Mutating a nanobody against a bacterial hydrolase

The site on this bacterial hydrolase posed a problem of mixed chemistry. Prolines, a glycine and leucines lay among charged side chains and exposed backbone, so a binder had to cover nonpolar surface without stranding polar groups away from water. Every statement about binding here rests on a predicted interface, with structures and outcomes computed rather than measured.

The target sequence was: MPKPPRRLEKNSIALVVIDIQQLFRPLIHEADLVIANASRLIRFADKLDIPILLTEHYPQKLGPTVTELSDLIPRVEPIEKISFSCAGDHHFMSRLKSTHREQVVLCGIETHVCVYQTARDLLEEGYQVVVAADAVSSRQVSNRNLGLAYMRDIGVQVMTSEMSFFELLRIARTDDFRTVADILKENPRPGRASPSPASRKAGA

The starting nanobody was: DVQLQASGGGSVQAGGSLRLSCVASQNISSFYSLGWYRQVPGSQRERVALINNDFIQYAGSVEGRFTISRDNAKNSIYLQMNNLKPEDSAVYYCRAKSDRSYWGQGTQVTVSS

Predicted complex (target, then binder):
Amino acid sequence: MPKPPRRLEKNSIALVVIDIQQLFRPLIHEADLVIANASRLIRFADKLDIPILLTEHYPQKLGPTVTELSDLIPRVEPIEKISFSCAGDHHFMSRLKSTHREQVVLCGIETHVCVYQTARDLLEEGYQVVVAADAVSSRQVSNRNLGLAYMRDIGVQVMTSEMSFFELLRIARTDDFRTVADILKENPRPGRASPSPASRKAGA
Amino acid sequence: DVQLQASGGGSVQAGGSLRLSCVASQNISSFYSLGWYRQVPGSQRERVALINNDFIQYAGSVEGRFTISRDNAKNSIYLQMNNLKPEDSAVYYCRAKSDRSYWGQGTQVTVSS
């Protein structure tokens, strides 16, 4: 493969947010950083009218998508699945195909399970697949790192969220650039993401 | 089949309050997700407030103003809406979810400036 993959394009891309759920949160390495970067990806996509697909793995057991993310996209209903690959769920594949997008950016958890299996299956379906490396993680760092390395080896483009933003924008001072300028100025770091206040009010 | 009956909508001035109610035909404790959605004509339905398992979530635009609650003994779900704004005007639908979603018929909320 001597030439680089096709550049990301605003009108060709969809964002897939995988299984960032409440009961996984305390188990995931750097979960707050993953959530902060997934939030940037979601807000970027929303402001530029990029389709967003949201998945939840067995939410009856694992709870809903974390509040920081679900509150940003009240119009996006989660696609509930029990398959590890999102592509193993017929509703997910039907929704993704209906976007008519050929490029996907993946974020979520776990890097070496649902993210990896989704990336592999979408490559086989003919999609150009990007993983946002700063918006994915696993319970163990070794599984995260090996998952990212293996995805690169099989043809997934491994980028940071910011690499994907600037590749999509191409040129400073456009209307698109101005629309997302505040997102571009953010610099999430380990331990900086603040938890949502009072995320739980279920009860009597 | 589950039936949901929504009520409590109406017209209020900005800054006012309304309480929506939704009564289910069967035990609401059998659903892992209970919530309120709203829709303005020509737009997609959007999530307003959700009780999912033990977690409560609110759309950012309503947080601090709306409160979702449930009463298992009455098979009822409520939405207390305070400090209403014109942009809260919509048809509000309750939903209960288990292996599928069940929807109420909707109740209109109109907030005038």

Numbering is sequential along each chain and follows no antibody scheme. Mutated residues always belong to the nanobody, and the partners they touch to the target. Each variant was built on and compared with the baseline, the best design up to that point.

Variant 1, D54S+F55T+I56L, altered CDR2. F55 had rested against target Q22, L23 and P64, and I56 against R200, K201 and A202, while D54 grazed R200 and A202. It was predicted to bind far more weakly. No reliable pose emerged, possibly because threonine could not cover the surface that the ring had.

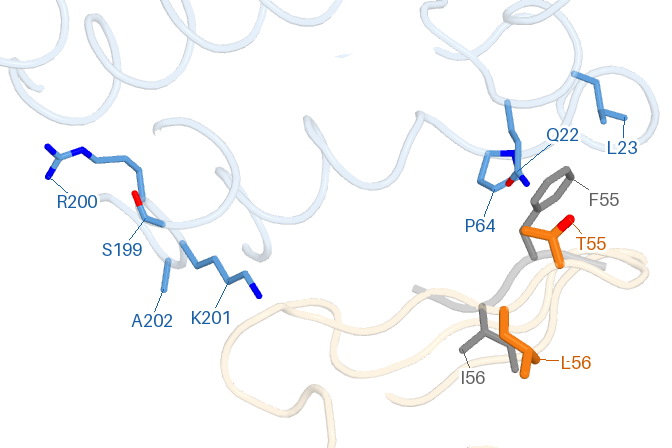
F55T+I56L near target Q22, L23, P64 and R200 to A202, with old side chains gray, new ones orange and target residues blue. The close-ups each come from a single predicted structure, whose polar contacts are dashed; a bond that most other predictions lack is treated as absent in the text.

Variant 2, Y32M+I56D, replaced the same isoleucine and a CDR1 tyrosine that lay against target P59 and Q60 and hydrogen-bonded to E80. The calculation strongly disfavored it and gave no dependable complex. Methionine lacks both ring and hydroxyl, though the new charge at 56 may also have mattered.

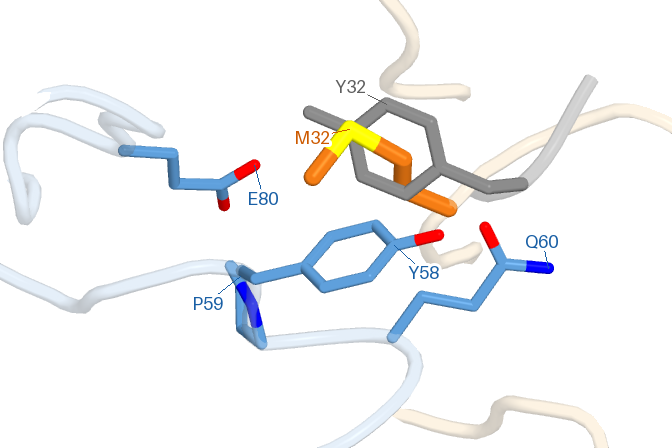
Y32M beside target Y58, P59, Q60 and E80.

Variant 3, D54E+F55Q+Q57R, revisited 54 and 55 and replaced Q57, which touched target P64 and hydrogen-bonded to S70 and the T65 backbone. It underperformed badly in silico. With its placement uncertain, I could only suspect the loss of the aromatic ring or of the glutamine's hydrogen bonds.

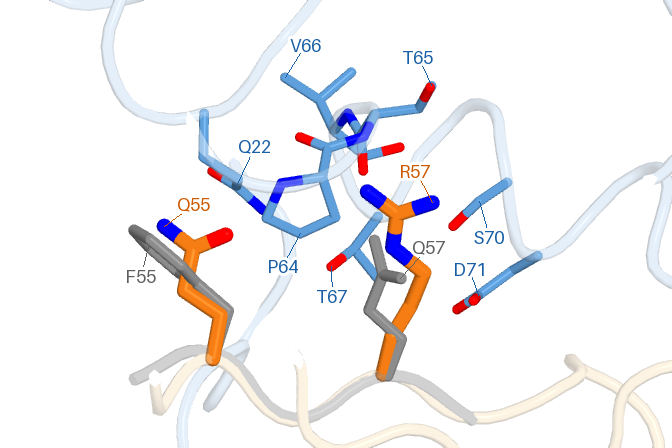
F55Q+Q57R, overlaid on the baseline pose, near target Q22, P64, T65 and S70.

Variant 4 was D54G+F55W+A59H. Besides the lightly engaged D54 and the ring on target Q22, L23 and P64, it changed an alanine resting on P74. It was predicted to bind more tightly and became the baseline. W55 kept the phenylalanine's partners and added G63, while H59 lay against D71 and P74 and hydrogen-bonded to the D71 backbone. Nanobody G60 also bonded to D71, Q57 exchanged S70 for T67, and nanobody E63 no longer sat near the like charge of D71. A broader ring and better polar pairing probably helped, but no mutation was isolated.

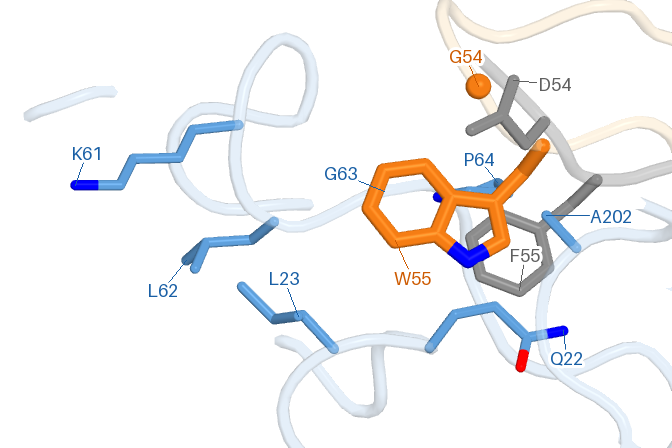
D54G+F55W with target Q22, L23, G63, P64 and A202.

Variant 5, Y32W+G54S, changed the tyrosine facing target P59, Q60 and E80 and the glycine that skimmed A202. The pair was expected to reduce affinity sharply, and no convincing pose was found. Both side chains grew, so crowding was one possibility.

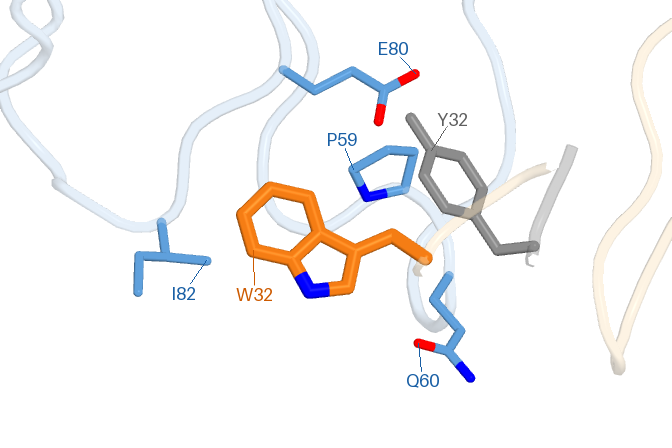
Y32W near target P59, Q60, E80 and I82.

In variant 6, Q57Y+Y58K+H59F, the outgoing glutamine had bonded to target T65 and T67 and the histidine to D71, while Y58 brushed T67 and D71. The set was predicted to be highly deleterious. The complex was poorly defined, but phenylalanine could not have supplied the histidine's hydrogen bond, and tyrosine may have misfit the glutamine's place.

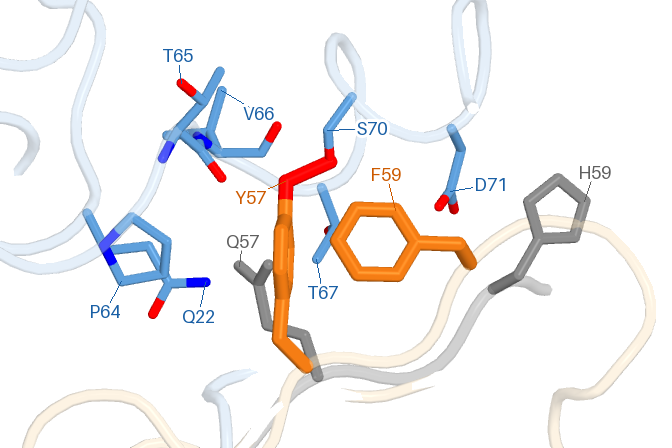
Q57Y+H59F along target P64, T65, T67 and D71.

Variant 7, Y32F+Y58F+R95D, removed the hydroxyl bonded to target E80, trimmed the peripheral Y58, and replaced a CDR3 arginine salt-bridged to E77. It was strongly disfavored by the calculation, with no trustworthy pose. An aspartate facing E77 would plausibly turn attraction into repulsion.

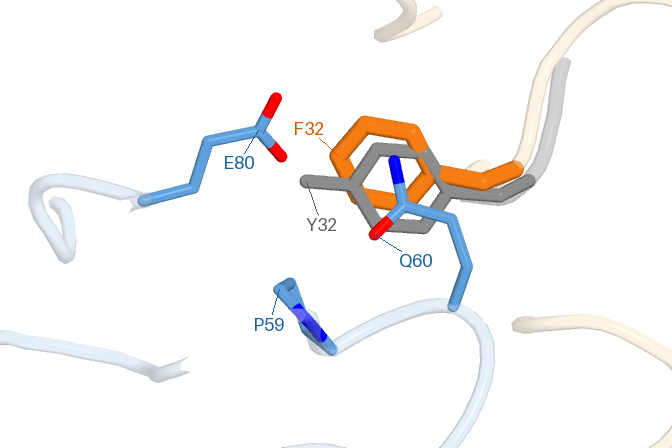
Y32F, overlaid on the baseline pose, beside target P59, Q60 and E80.

Variant 8, Y32N+Q57F+H59A, exchanged side chains that had hydrogen-bonded to target E80, T65, T67 and D71. It was predicted to bind much more weakly and could not be placed with confidence. Giving up polar anchors across the site was a likely cause.

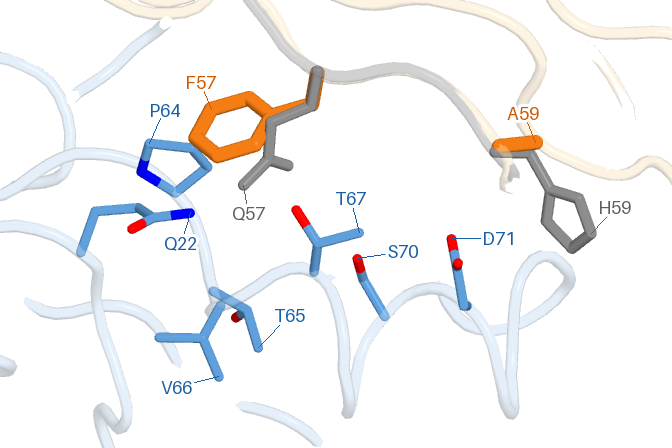
Q57F+H59A, overlaid on the baseline pose, near target P64, T65, T67 and D71.

Variant 9, S33A+R100S+S101P, changed CDR1 and CDR3 residues with no persistent target contact. It outperformed the baseline in silico and was carried forward. The new residues made no lasting contact either, and nanobody R47 lost a hydrogen bond to the target V76 backbone, so the contacts did not explain the gain. An effect on loop shape was conceivable.

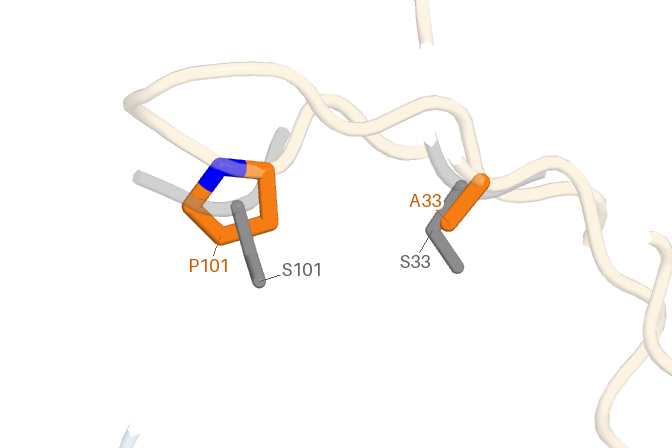
S33A+S101P, with no target residue close enough to draw.

Variant 10 was L50I+N52G+I56L. L50 had leaned on target P64 and N52 on G63 and P64, whereas I56 now had no steady partner. The mutations were expected to reduce affinity greatly. Neither I50 nor G52 held contact, and hydrogen bonds from nanobody Y37, R47 and N53 to target E77, P74 and Q60, respectively, disappeared. The L56 backbone bonded to Q22 and Q57 settled against T67, but these apparently could not offset the losses.

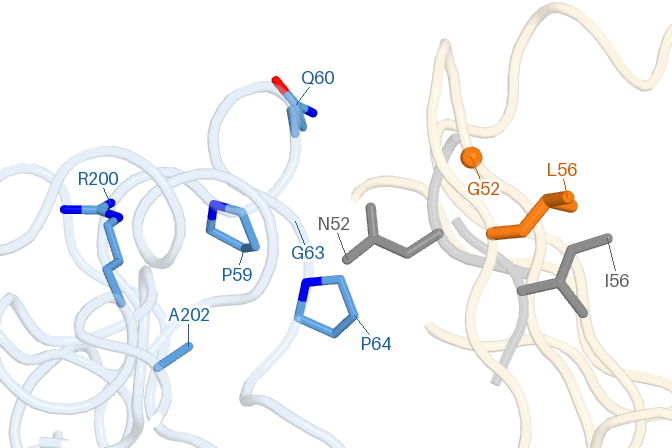
N52G+I56L with target Q60, G63, P64, R200 and A202.

Variant 11, Y32H+G54I+W55F, altered the tyrosine at target E80, a glycine then out of contact, and the tryptophan spanning Q22, L23, L62, G63 and P64. It underperformed by a wide margin in silico, leaving no credible pose. Phenylalanine had been accommodated in the starting design, so the smaller ring was perhaps only part of the cause. Isoleucine may have strained the loop at 54.

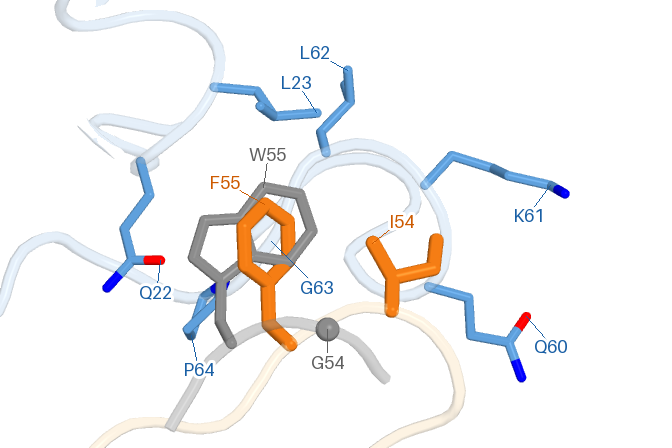
G54I+W55F near target Q22, L23, L62, G63 and P64.

Variant 12, N52D+I56R+Y58K, put charges in place of the asparagine on target G63 and P64, the unengaged I56, and the tyrosine grazing T67 and D71. It was predicted to be severely deleterious, and its binding mode was unresolved. Burying a carboxylate against glycine and proline could have been costly.

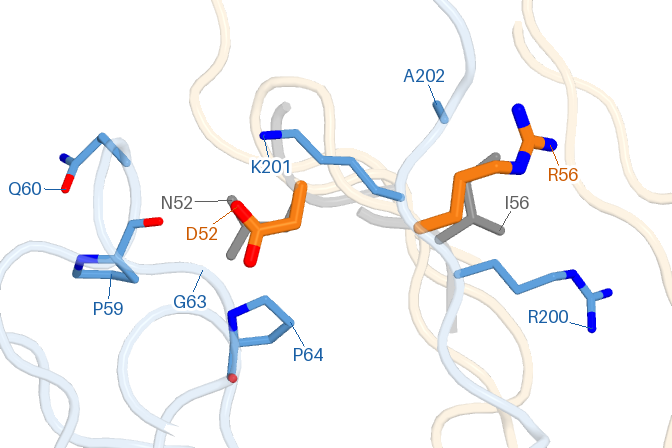
N52D+I56R, overlaid on the baseline pose, near target G63, P64, R200 and K201.

Variant 13, N52L+Y58H, replaced that same asparagine on target G63 and P64 and the same peripheral tyrosine. The calculation favored it, and it became the baseline. L52 contacted both P59 and P64, while nanobody Y32 let go of P59 and H58 still only brushed T67 and D71. A nonpolar side chain meeting the proline rings seemed the likelier explanation, although the mutations were not tested separately.

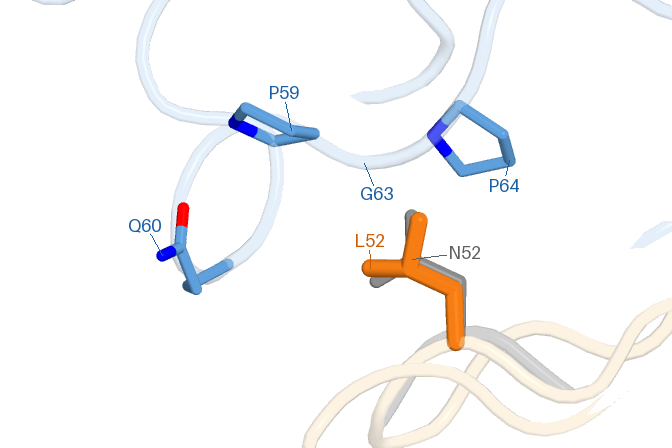
N52L among target P59, Q60, G63 and P64.

Variant 14, L50S+I56W+R95E, changed the leucine on target P64, the isoleucine now touching A202, and the arginine paired with E77. Much weaker binding was predicted, without a well-defined complex. As in variant 7, an acid at 95 may have repelled E77, and serine would offer P64 little cover.

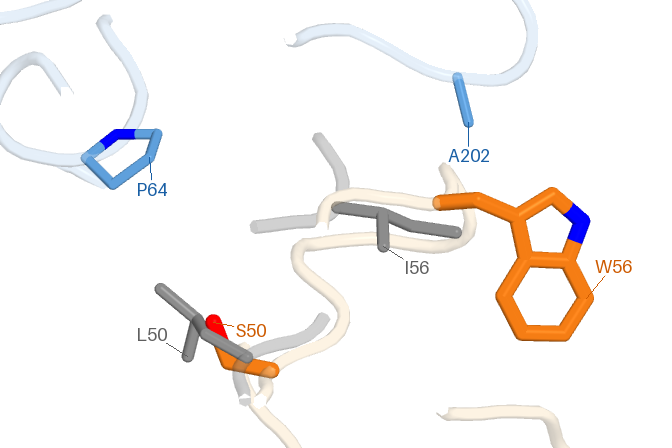
L50S+I56W, overlaid on the baseline pose, beside target P64 and A202.

Variant 15 was Y32H+G54N+R95Y. Y32 had engaged target Q60 and E80, G54 had skimmed K201 and A202, and R95 had paired with E77. It was disfavored by the calculation, and the baseline stood. H32 touched and hydrogen-bonded to Q60 and E80, N54 found no steady partner, and Y95 hydrogen-bonded to E77. Nanobody R47 gained a bond to the target S70 backbone, while L50 left P64. Trading a salt bridge for a neutral hydrogen bond may have contributed to the decline.

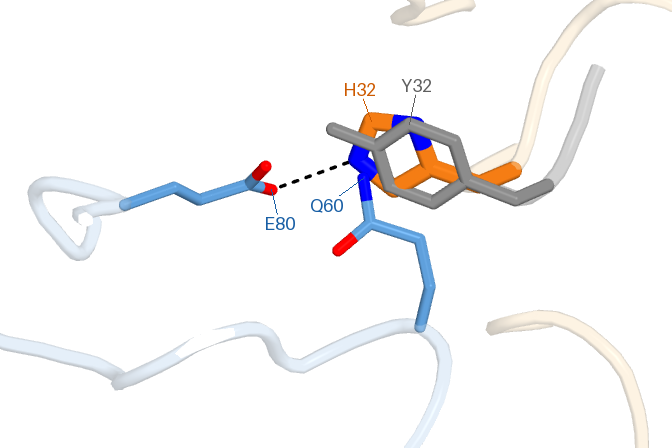
Y32H beside target Q60 and E80.

The best design was variant 13, carrying S33A+N52L+D54G+F55W+Y58H+A59H+R100S+S101P. It far outperformed the starting nanobody in silico, and its interface was confidently modelled.

Its sequence was: DVQLQASGGGSVQAGGSLRLSCVASQNISSFYALGWYRQVPGSQRERVALILNGWIQHHGSVEGRFTISRDNAKNSIYLQMNNLKPEDSAVYYCRAKSDSPYWGQGTQVTVSS

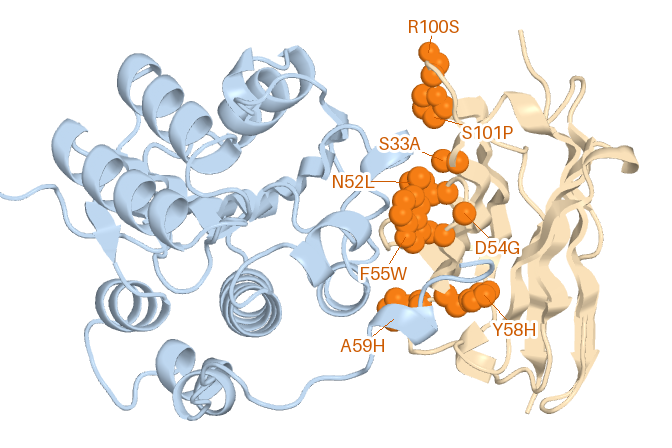
The final complex, with the target pale blue, the nanobody pale orange and side chains that differ from the start as orange spheres.

The predictions favored nonpolar cover from CDR2 around target P64, with leucines at 50 and 52 and a tryptophan at 55 reaching Q22 and L23. Beside that patch they favored hydrogen-bonding side chains: glutamine at 57 for target T65 and T67, and histidine at 59 for the D71 backbone. The target's acids were best met by donors and positive charges, with nanobody Y37 and R95 at E77, and nanobody Y32 and K97 at E80. The preferred design also had glycine at 54 and the noncontacting A33, S100 and P101. Because mutations always came in groups, each preference remains an inference. Within that limit, the predictions argued against acids at 52 or 95, small or polar replacements for the ring at 55, aromatics at 57, and giving up the tyrosine at 32.